User: A cysteine sits partway along the last helix of the actin-binding protein profilin, at the site I'm asking about. What does a nanobody need there?

Target profilin: MSWNSYIENLISSSHVQKAAIYGLDGSKWAASEGFEVSKEEFDAIKAGFNDTKNFSMSGMRVGQTKFFFLSGSDDILRGKKETTGVHVAKTEQAIIIGYYDQASTSNLCATQVDCMADHLKKSGY

Starting nanobody: EVQLLESGGGEVQPGGSLRLSCAASGFTDDAFYMSWYRQAPGKQREWVSYIFSNGQTFYAESVKGRFTISRDNAKNTLYLQMSSLRAEDTAVYYCAKLVFTRSGGGPPSVHTVWGQGTLVTVKP

Folding the sequences together gives this model.
């Protein structure tokens, strides 16, 4: 199993500065160094795909940072804090989280994360 | 093994147009994720454009409105139509493809394959 290669590919694009992949059960499959998503943060993210009201009221916490909630759907969540932000994609078995800083943009991060998510979906993950 | 071969580079006057091609071979699946990057002399390689599997396209702000990415799945060829070229567009242009390698019943691993590059020079 080579989930670390997904993280390495995302980071090497320069469009994603930190990334993580979690199973829907909350298990960490891979993450870039120092990017820790707590159980509380993960549970909120997973719930947010079904109901975004808490994010709209209180923001979205990822990796000990609070992001202003921008938008969500049943398989994508987006948050922003100044020139940084997160793009979160859900597949059948996993949640992929990408963080971008001022060296990138929301669209560039989203492109890389969504590419990986699409491939996982087509591979049955 | 996946191989990418860029072509279509050359010299052009400011305001001119070029069409770059990237022929992909050595894989059995559709081109799933493909992109263009460029590297100007003395600079880091930078992203130019991405085409997603569903046909959705994205562009770096510096080329938006001037460049168009497309692909022909039947020919496994990626294109970059460049117009209104400027001196700052001078660079070696690379196409890139994510390649997914299966290892039995587990999830595939992933890496990026790069082409050799094609030089675009916009004369002053």
């Amino acid at each position: 199993m080579s989930w670390n290669s997904y993280i390495e590919n995302l980071i090497s694009s320069s469009h994603v500065q930190k990334a993580a992949i979690y199973g829907l059960d909350g298990s960490k499959w891979a993450a870039s160094e120092g990017f820790e998503v707590s159980k509380e943060e993960f549970d909120a993210i997973k719930a947010g795909f079904n109901d975004t009201k808490n994010f709209s009221m209180s923001g979205m916490r990822v990796g000990q940072t609070k992001f202003f909630f921008l938008s969500g759907s049943d398989d994508i969540l987006r948050g922003k804090k100044e020139t940084t932000g997160v793009h979160v994609a859900k597949t059948e078995q996993a949640i992929i989280i990408g963080y971008y800083d001022q060296a990138s943009t929301s669209n560039l991060c989203a492109t890389q994360v969504d590419c990986m998510a699409d491939h996982l979906k087509k591979s049955g993950y | 093994e996946v191989q990418l071969l860029e072509s279509g580079g050359g010299e052009v006057q400011p305001g001119g147009s070029l069409r770059l091609s990237c022929a992909a071979s050595g894989f059995t699946d559709d081109a799933f994720y493909m992109s263009w990057y460029r590297q100007a002399p003395g600079k880091q390689r930078e992203w130019v454009s991405y085409i997603f599997s569903n046909g959705q396209t994205f562009y770096a702000e510096s080329v938006k409105g001037r460049f168009t990415i497309s692909r022909d799945n039947a020919k496994n060829t990626l294109y970059l139509q460049m117009s209104s070229l400027r001196a700052e567009d001078t660079a070696v242009y690379y196409c890139a493809k994510l390649v997914f390698t299966r290892s039995g019943g587990g999830p595939p691993s992933v890496h990026t394959v790069w082409g050799q590059g094609t030089l675009v020079t916009v004369k002053p």

Advisor: The structures and binding outcomes I describe all come from computational prediction, not measurement. Numbering runs sequentially along each chain, not by an antibody scheme. The starting nanobody has no reliable placement on profilin.

User: The first trial changes Phe52 to Asn in CDR2 and Phe100 to Arg in CDR3. What happens?

Advisor: It underperforms the start in silico. Two aromatic side chains become polar, but neither design is placed reliably, so contacts cannot explain the result.

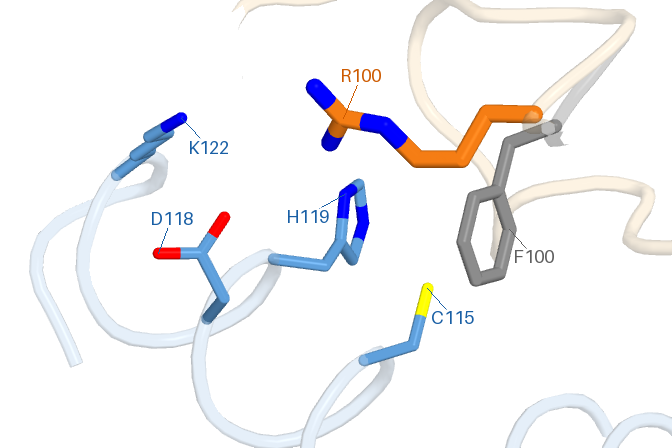
Phe100 to Arg near target Cys115, Asp118, His119 and Lys122 (blue), with the old side chain gray, the new one orange and the old binder overlaid on the new pose. Only one of the repeated predictions is pictured each time, with dashes for its possible hydrogen bonds; some don't hold up in repeat predictions, and the text doesn't count them.

User: And Pro107 to Thr with Val110 to Ser, both in CDR3?

Advisor: This pair also underperforms the start. The loop gains hydroxyls and probably flexibility, while its position on profilin remains uncertain.

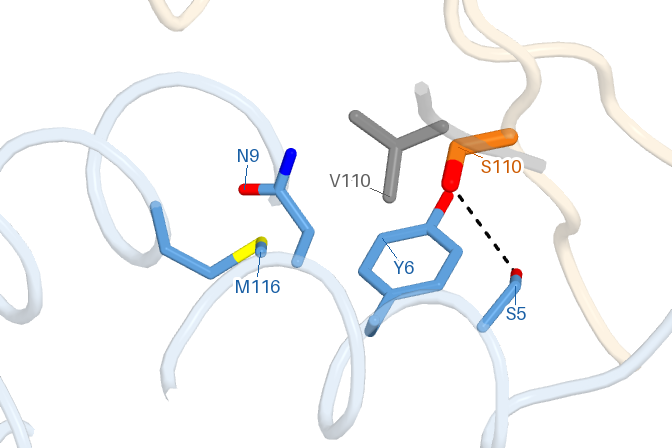
Val110 to Ser, with target Ser5, Tyr6, Asn9 and Met116.

User: What about Tyr33 to Leu in CDR1 with Val110 to Asn?

Advisor: The start outperforms it in silico and remains the current lead. Again, there is no dependable interface to interpret.

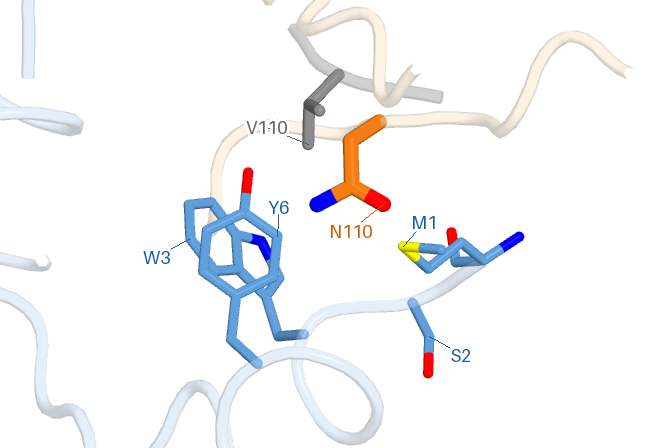
Val110 to Asn near target Met1, Ser2, Trp3 and Tyr6, with the old binder overlaid on the new pose.

User: How do Ser53 to Asp and Phe58 to His in CDR2 fare?

Advisor: They come out about level with the start and are not kept. Contacts can now be read, but Asp53 makes no lasting one, and His58 only grazes profilin's Leu108 and Thr111.

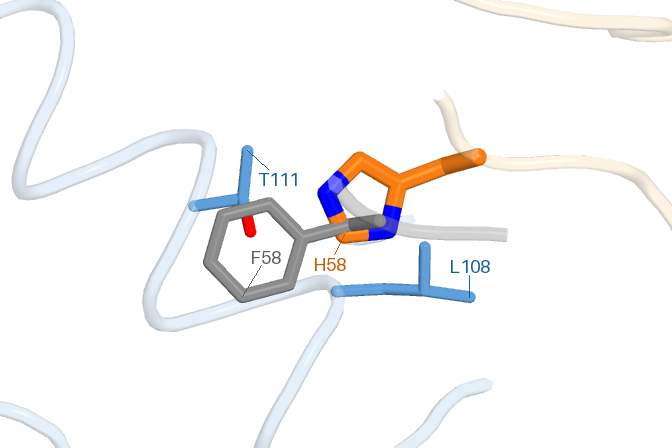
Phe58 to His, with target Leu108 and Thr111.

User: What of Tyr33 to Arg with Ser53 to Arg?

Advisor: This design outperforms the start in silico and becomes the current lead. Where placement was uncertain, Arg33 now hydrogen-bonds to profilin's Gln112, plausibly anchoring CDR1 to the helix. Arg53 lies against target Lys122, an awkward pairing of positive charges, though the trial cannot separate the two edits.

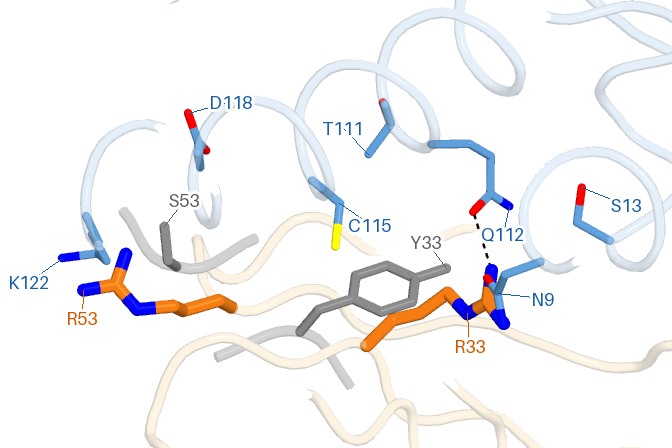
Tyr33 to Arg and Ser53 to Arg, with target residues including Asn9, Gln112 and Lys122.

User: Next come Phe32 to Ile in CDR1, Arg53 to Ser and Phe58 to Tyr.

Advisor: Together they outperform the current lead and are carried forward. Phe32 had no stable contact, whereas Ile32 rests on profilin's Cys115 and His119, where a compact hydrophobic group may fit better. Restoring Ser53 removes the like charge beside target Lys122. Tyr58 keeps a ring against target Leu108 and Thr111.

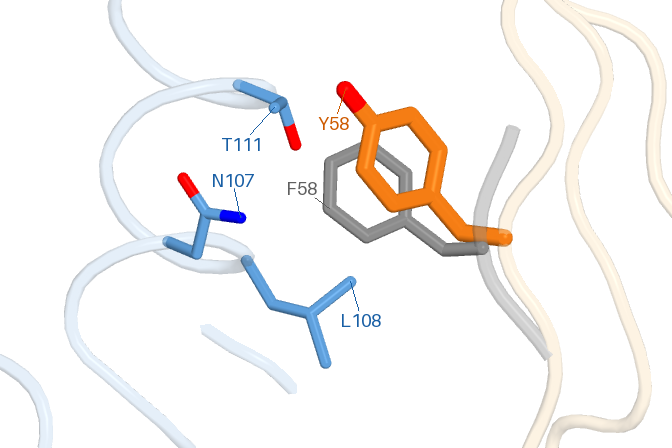
Phe58 to Tyr, with target Asn107, Leu108 and Thr111.

User: And one edit per CDR: Met34 to Glu, Thr57 to Ile and Val99 to Ile?

Advisor: The trio outperforms in silico and joins the current lead. None of these positions steadily touches profilin before or after, so any effect is presumably indirect. Binder Tyr50 shifts from target Gln112 to Leu108, while binder Phe52 gains target Gln112 and binder Asn54 gains target Cys115. Other contacts disappear, including Arg33's hydrogen bond to target Asn9.

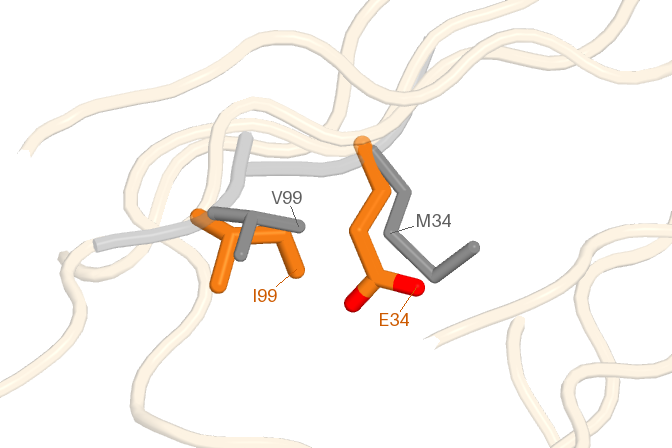
Met34 to Glu and Val99 to Ile, with no target residue near enough to draw.

User: What about Ala31 to Tyr, Arg33 to Phe and Gly106 to Tyr?

Advisor: They underperform by a wide margin. Phe33 cannot make arginine's hydrogen bond to target Gln112, Tyr31 finds no steady partner, and Ile32 leaves target Cys115 and His119. Tyr106 settles against profilin's Tyr125, but the disturbance to CDR1 probably outweighs that.

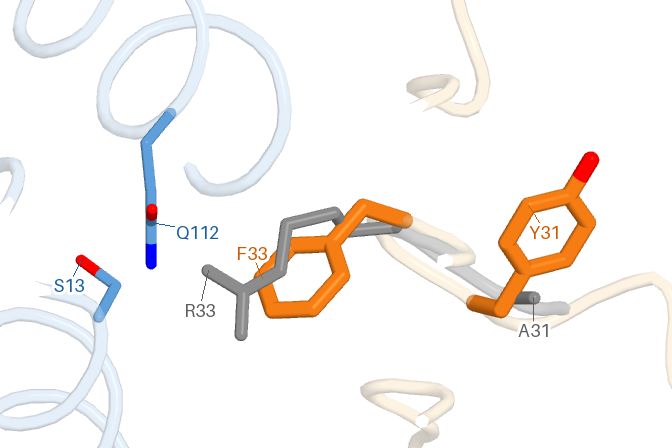
Arg33 to Phe and Ala31 to Tyr, with target Ser13 and Gln112.

User: How does Ser53 to Asn with Phe100 to Leu do?

Advisor: The current lead far outperforms it in silico. Phe100 spans profilin's Tyr6, His119 and Leu120, while Leu100 reaches only His119. Asn53 adds a hydrogen bond to that histidine, which apparently cannot replace a ring bridging two helices.

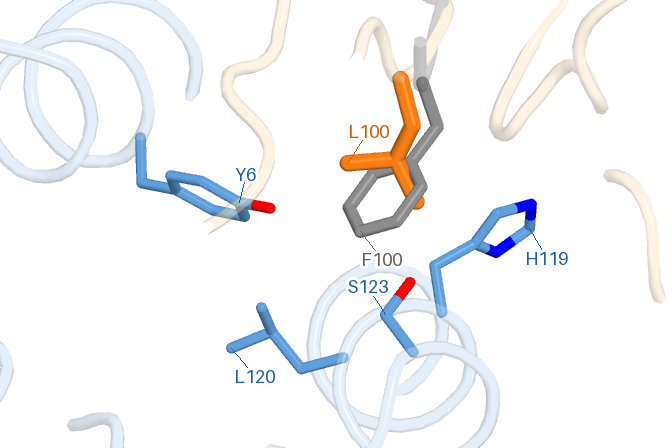
Phe100 to Leu, with target Tyr6, His119, Leu120 and Ser123.

User: And Ser53 to Arg with Val110 to Leu?

Advisor: This underperforms heavily. Arg53 loses serine's light touch on target Cys115 and His119. Like valine, Leu110 contacts target Ser5 and Tyr6, and it also reaches Met116. However, binder Tyr50, Asn54 and Tyr58 all lose contacts, suggesting that CDR2 sits less well.

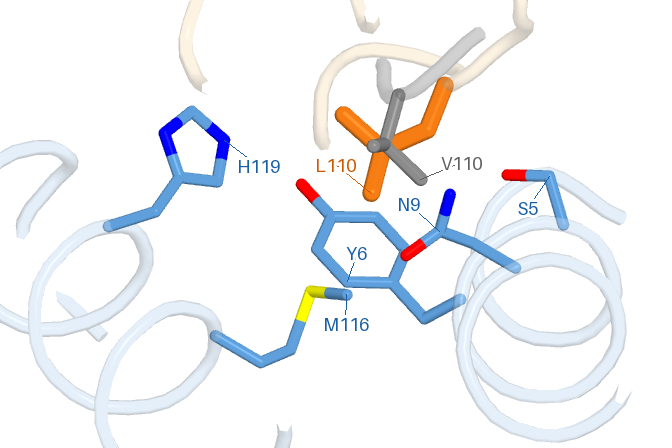
Val110 to Leu, with target residues including Ser5, Tyr6 and Met116.

User: What follows from Ile32 to Phe and Ser53 to Gly?

Advisor: The design greatly underperforms in silico. Phe32 gives up isoleucine's packing against target Cys115 and His119, echoing its earlier lack of contact. Gly53 has no steady partner and may loosen CDR2, so either edit could contribute.

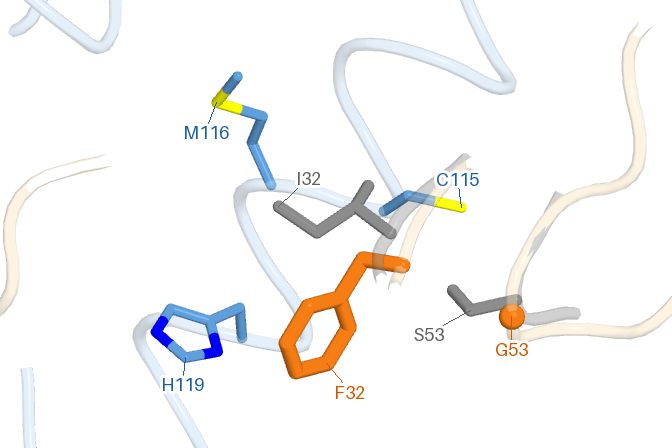
Ile32 to Phe and Ser53 to Gly, with target Cys115, Met116 and His119.

User: How about Phe52 to Trp, Asn54 to Leu and Gly106 to Asp?

Advisor: That set underperforms sharply. Trp52 keeps phenylalanine's partners, Leu54 adds target Asp114, and Asp106 hydrogen-bonds to target Tyr125. Yet Arg33 loses its bond to target Gln112, and binder Trp47 and Tyr50 leave target Leu108. The extra bulk in CDR2 may displace its neighbours.

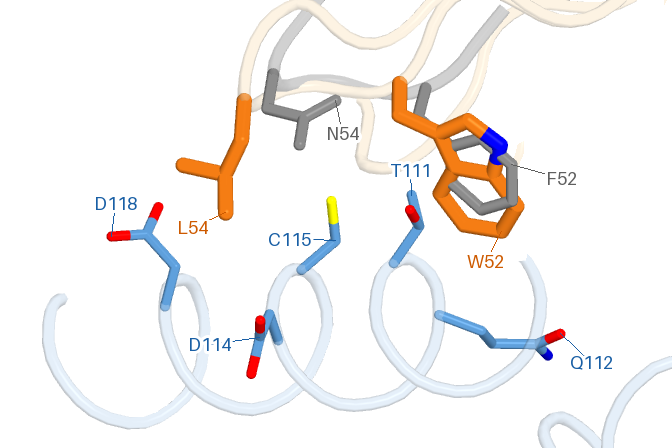
Phe52 to Trp and Asn54 to Leu, with target residues including Gln112, Asp114 and Cys115.

User: And Gly106 to Glu with His111 to Tyr, in CDR3?

Advisor: These outperform the current lead in silico, and both are kept. Glycine only brushed profilin's Tyr125, whereas Glu106 hydrogen-bonds to it. Tyr111, like histidine, just skims target Asn9. Glutamate looks the likelier contributor, although it is not tested alone and Asp106 also bonded that tyrosine in a losing design.

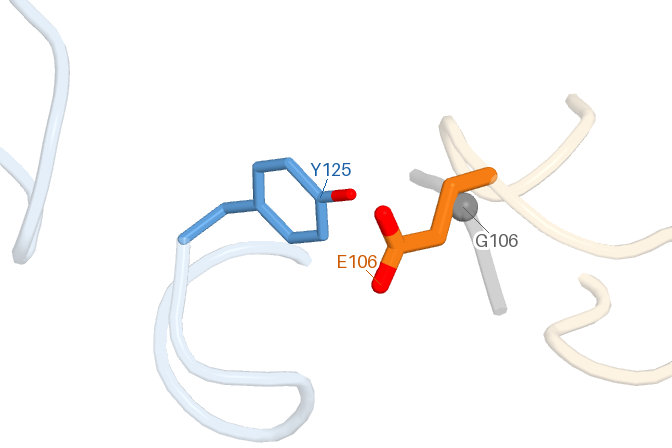
Gly106 to Glu, with target Tyr125.

User: What about Ser53 to Lys, Phe100 to Leu and Tyr111 to Phe?

Advisor: They underperform severely. The nanobody can no longer be placed with confidence. Losing Phe100's packing against target His119, Leu120 and Ser123 may matter, but there are no trustworthy new contacts to compare.

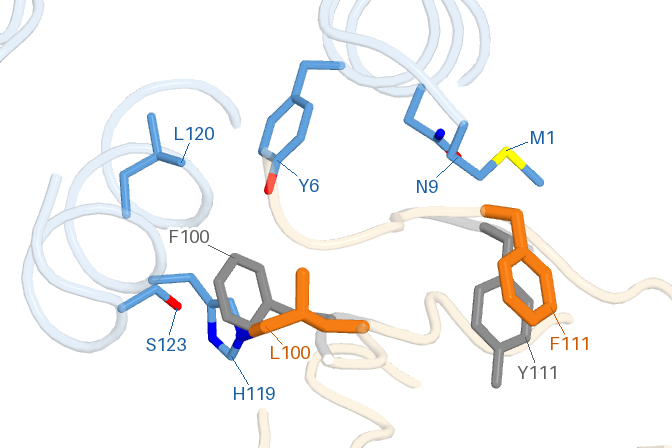
Phe100 to Leu and Tyr111 to Phe, with target residues including Asn9, His119 and Leu120.

User: And Leu98 to Trp, Phe100 to Leu and Glu106 to Arg?

Advisor: This trial underperforms in silico. Trp98 extends leucine's contact with target Asn9 to Leu10, Gln112 and Met116. However, Leu100 misses target Leu120 and Ser123, and Arg106 lacks the hydrogen bond to target Tyr125. Those losses seem to exceed the gain.

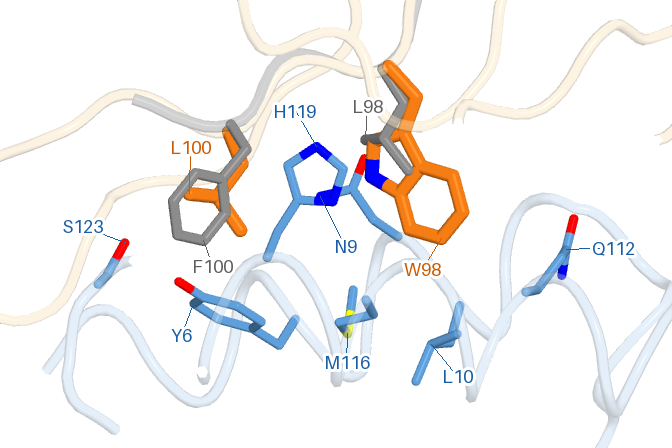
Phe100 to Leu and Leu98 to Trp, with target residues including Tyr6, Asn9, Met116 and His119.

User: Which design is best overall?

Advisor: The one carrying Ile32, Arg33, Glu34, Ile57, Tyr58, Ile99, Glu106 and Tyr111. It far outperforms the start in silico, with a confidently predicted interface.

Its sequence: EVQLLESGGGEVQPGGSLRLSCAASGFTDDAIRESWYRQAPGKQREWVSYIFSNGQIYYAESVKGRFTISRDNAKNTLYLQMSSLRAEDTAVYYCAKLIFTRSGGEPPSVYTVWGQGTLVTVKP

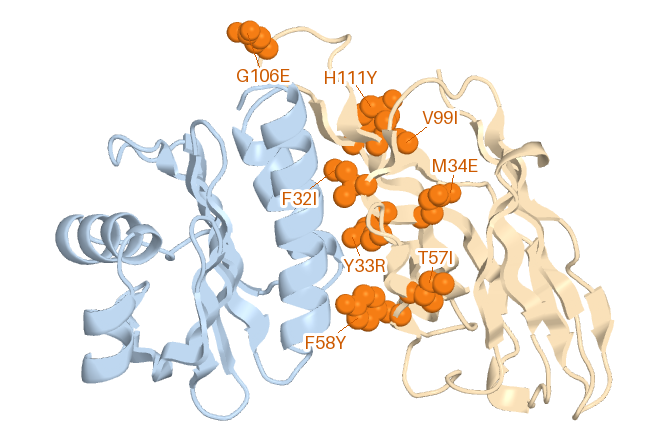
The final complex, with profilin pale blue, the nanobody pale orange and side chains that differ from the start as orange spheres.

User: So what does this target want from a binder?

Advisor: The predictions favor hydrophobic and aromatic packing along profilin's last helix, supported by hydrogen bonds. In CDR1, that means a compact Ile32 against target Cys115, Met116 and His119, and a long donor, Arg33, for target Gln112. The binder's Trp47, Tyr50, Phe52 and Tyr58 rings cover the helix from Asn107 to Cys115, with Tyr58 also hydrogen-bonding to target Thr111 and the backbone of Asn107.

In CDR3, they favor aromatic Phe100 against target His119, Leu120 and Ser123, an acceptor such as Glu106 for target Tyr125, and Val110 against profilin's first helix.

They disfavor swapping Phe100 for leucine, putting phenylalanine at binder position 32 or 33, and enlarging positions 52 and 54 together. Serine looks the safest choice at binder position 53. Because edits always come in groups, these preferences are inferences, but new contacts repeatedly fail to pay off when the central ones are lost.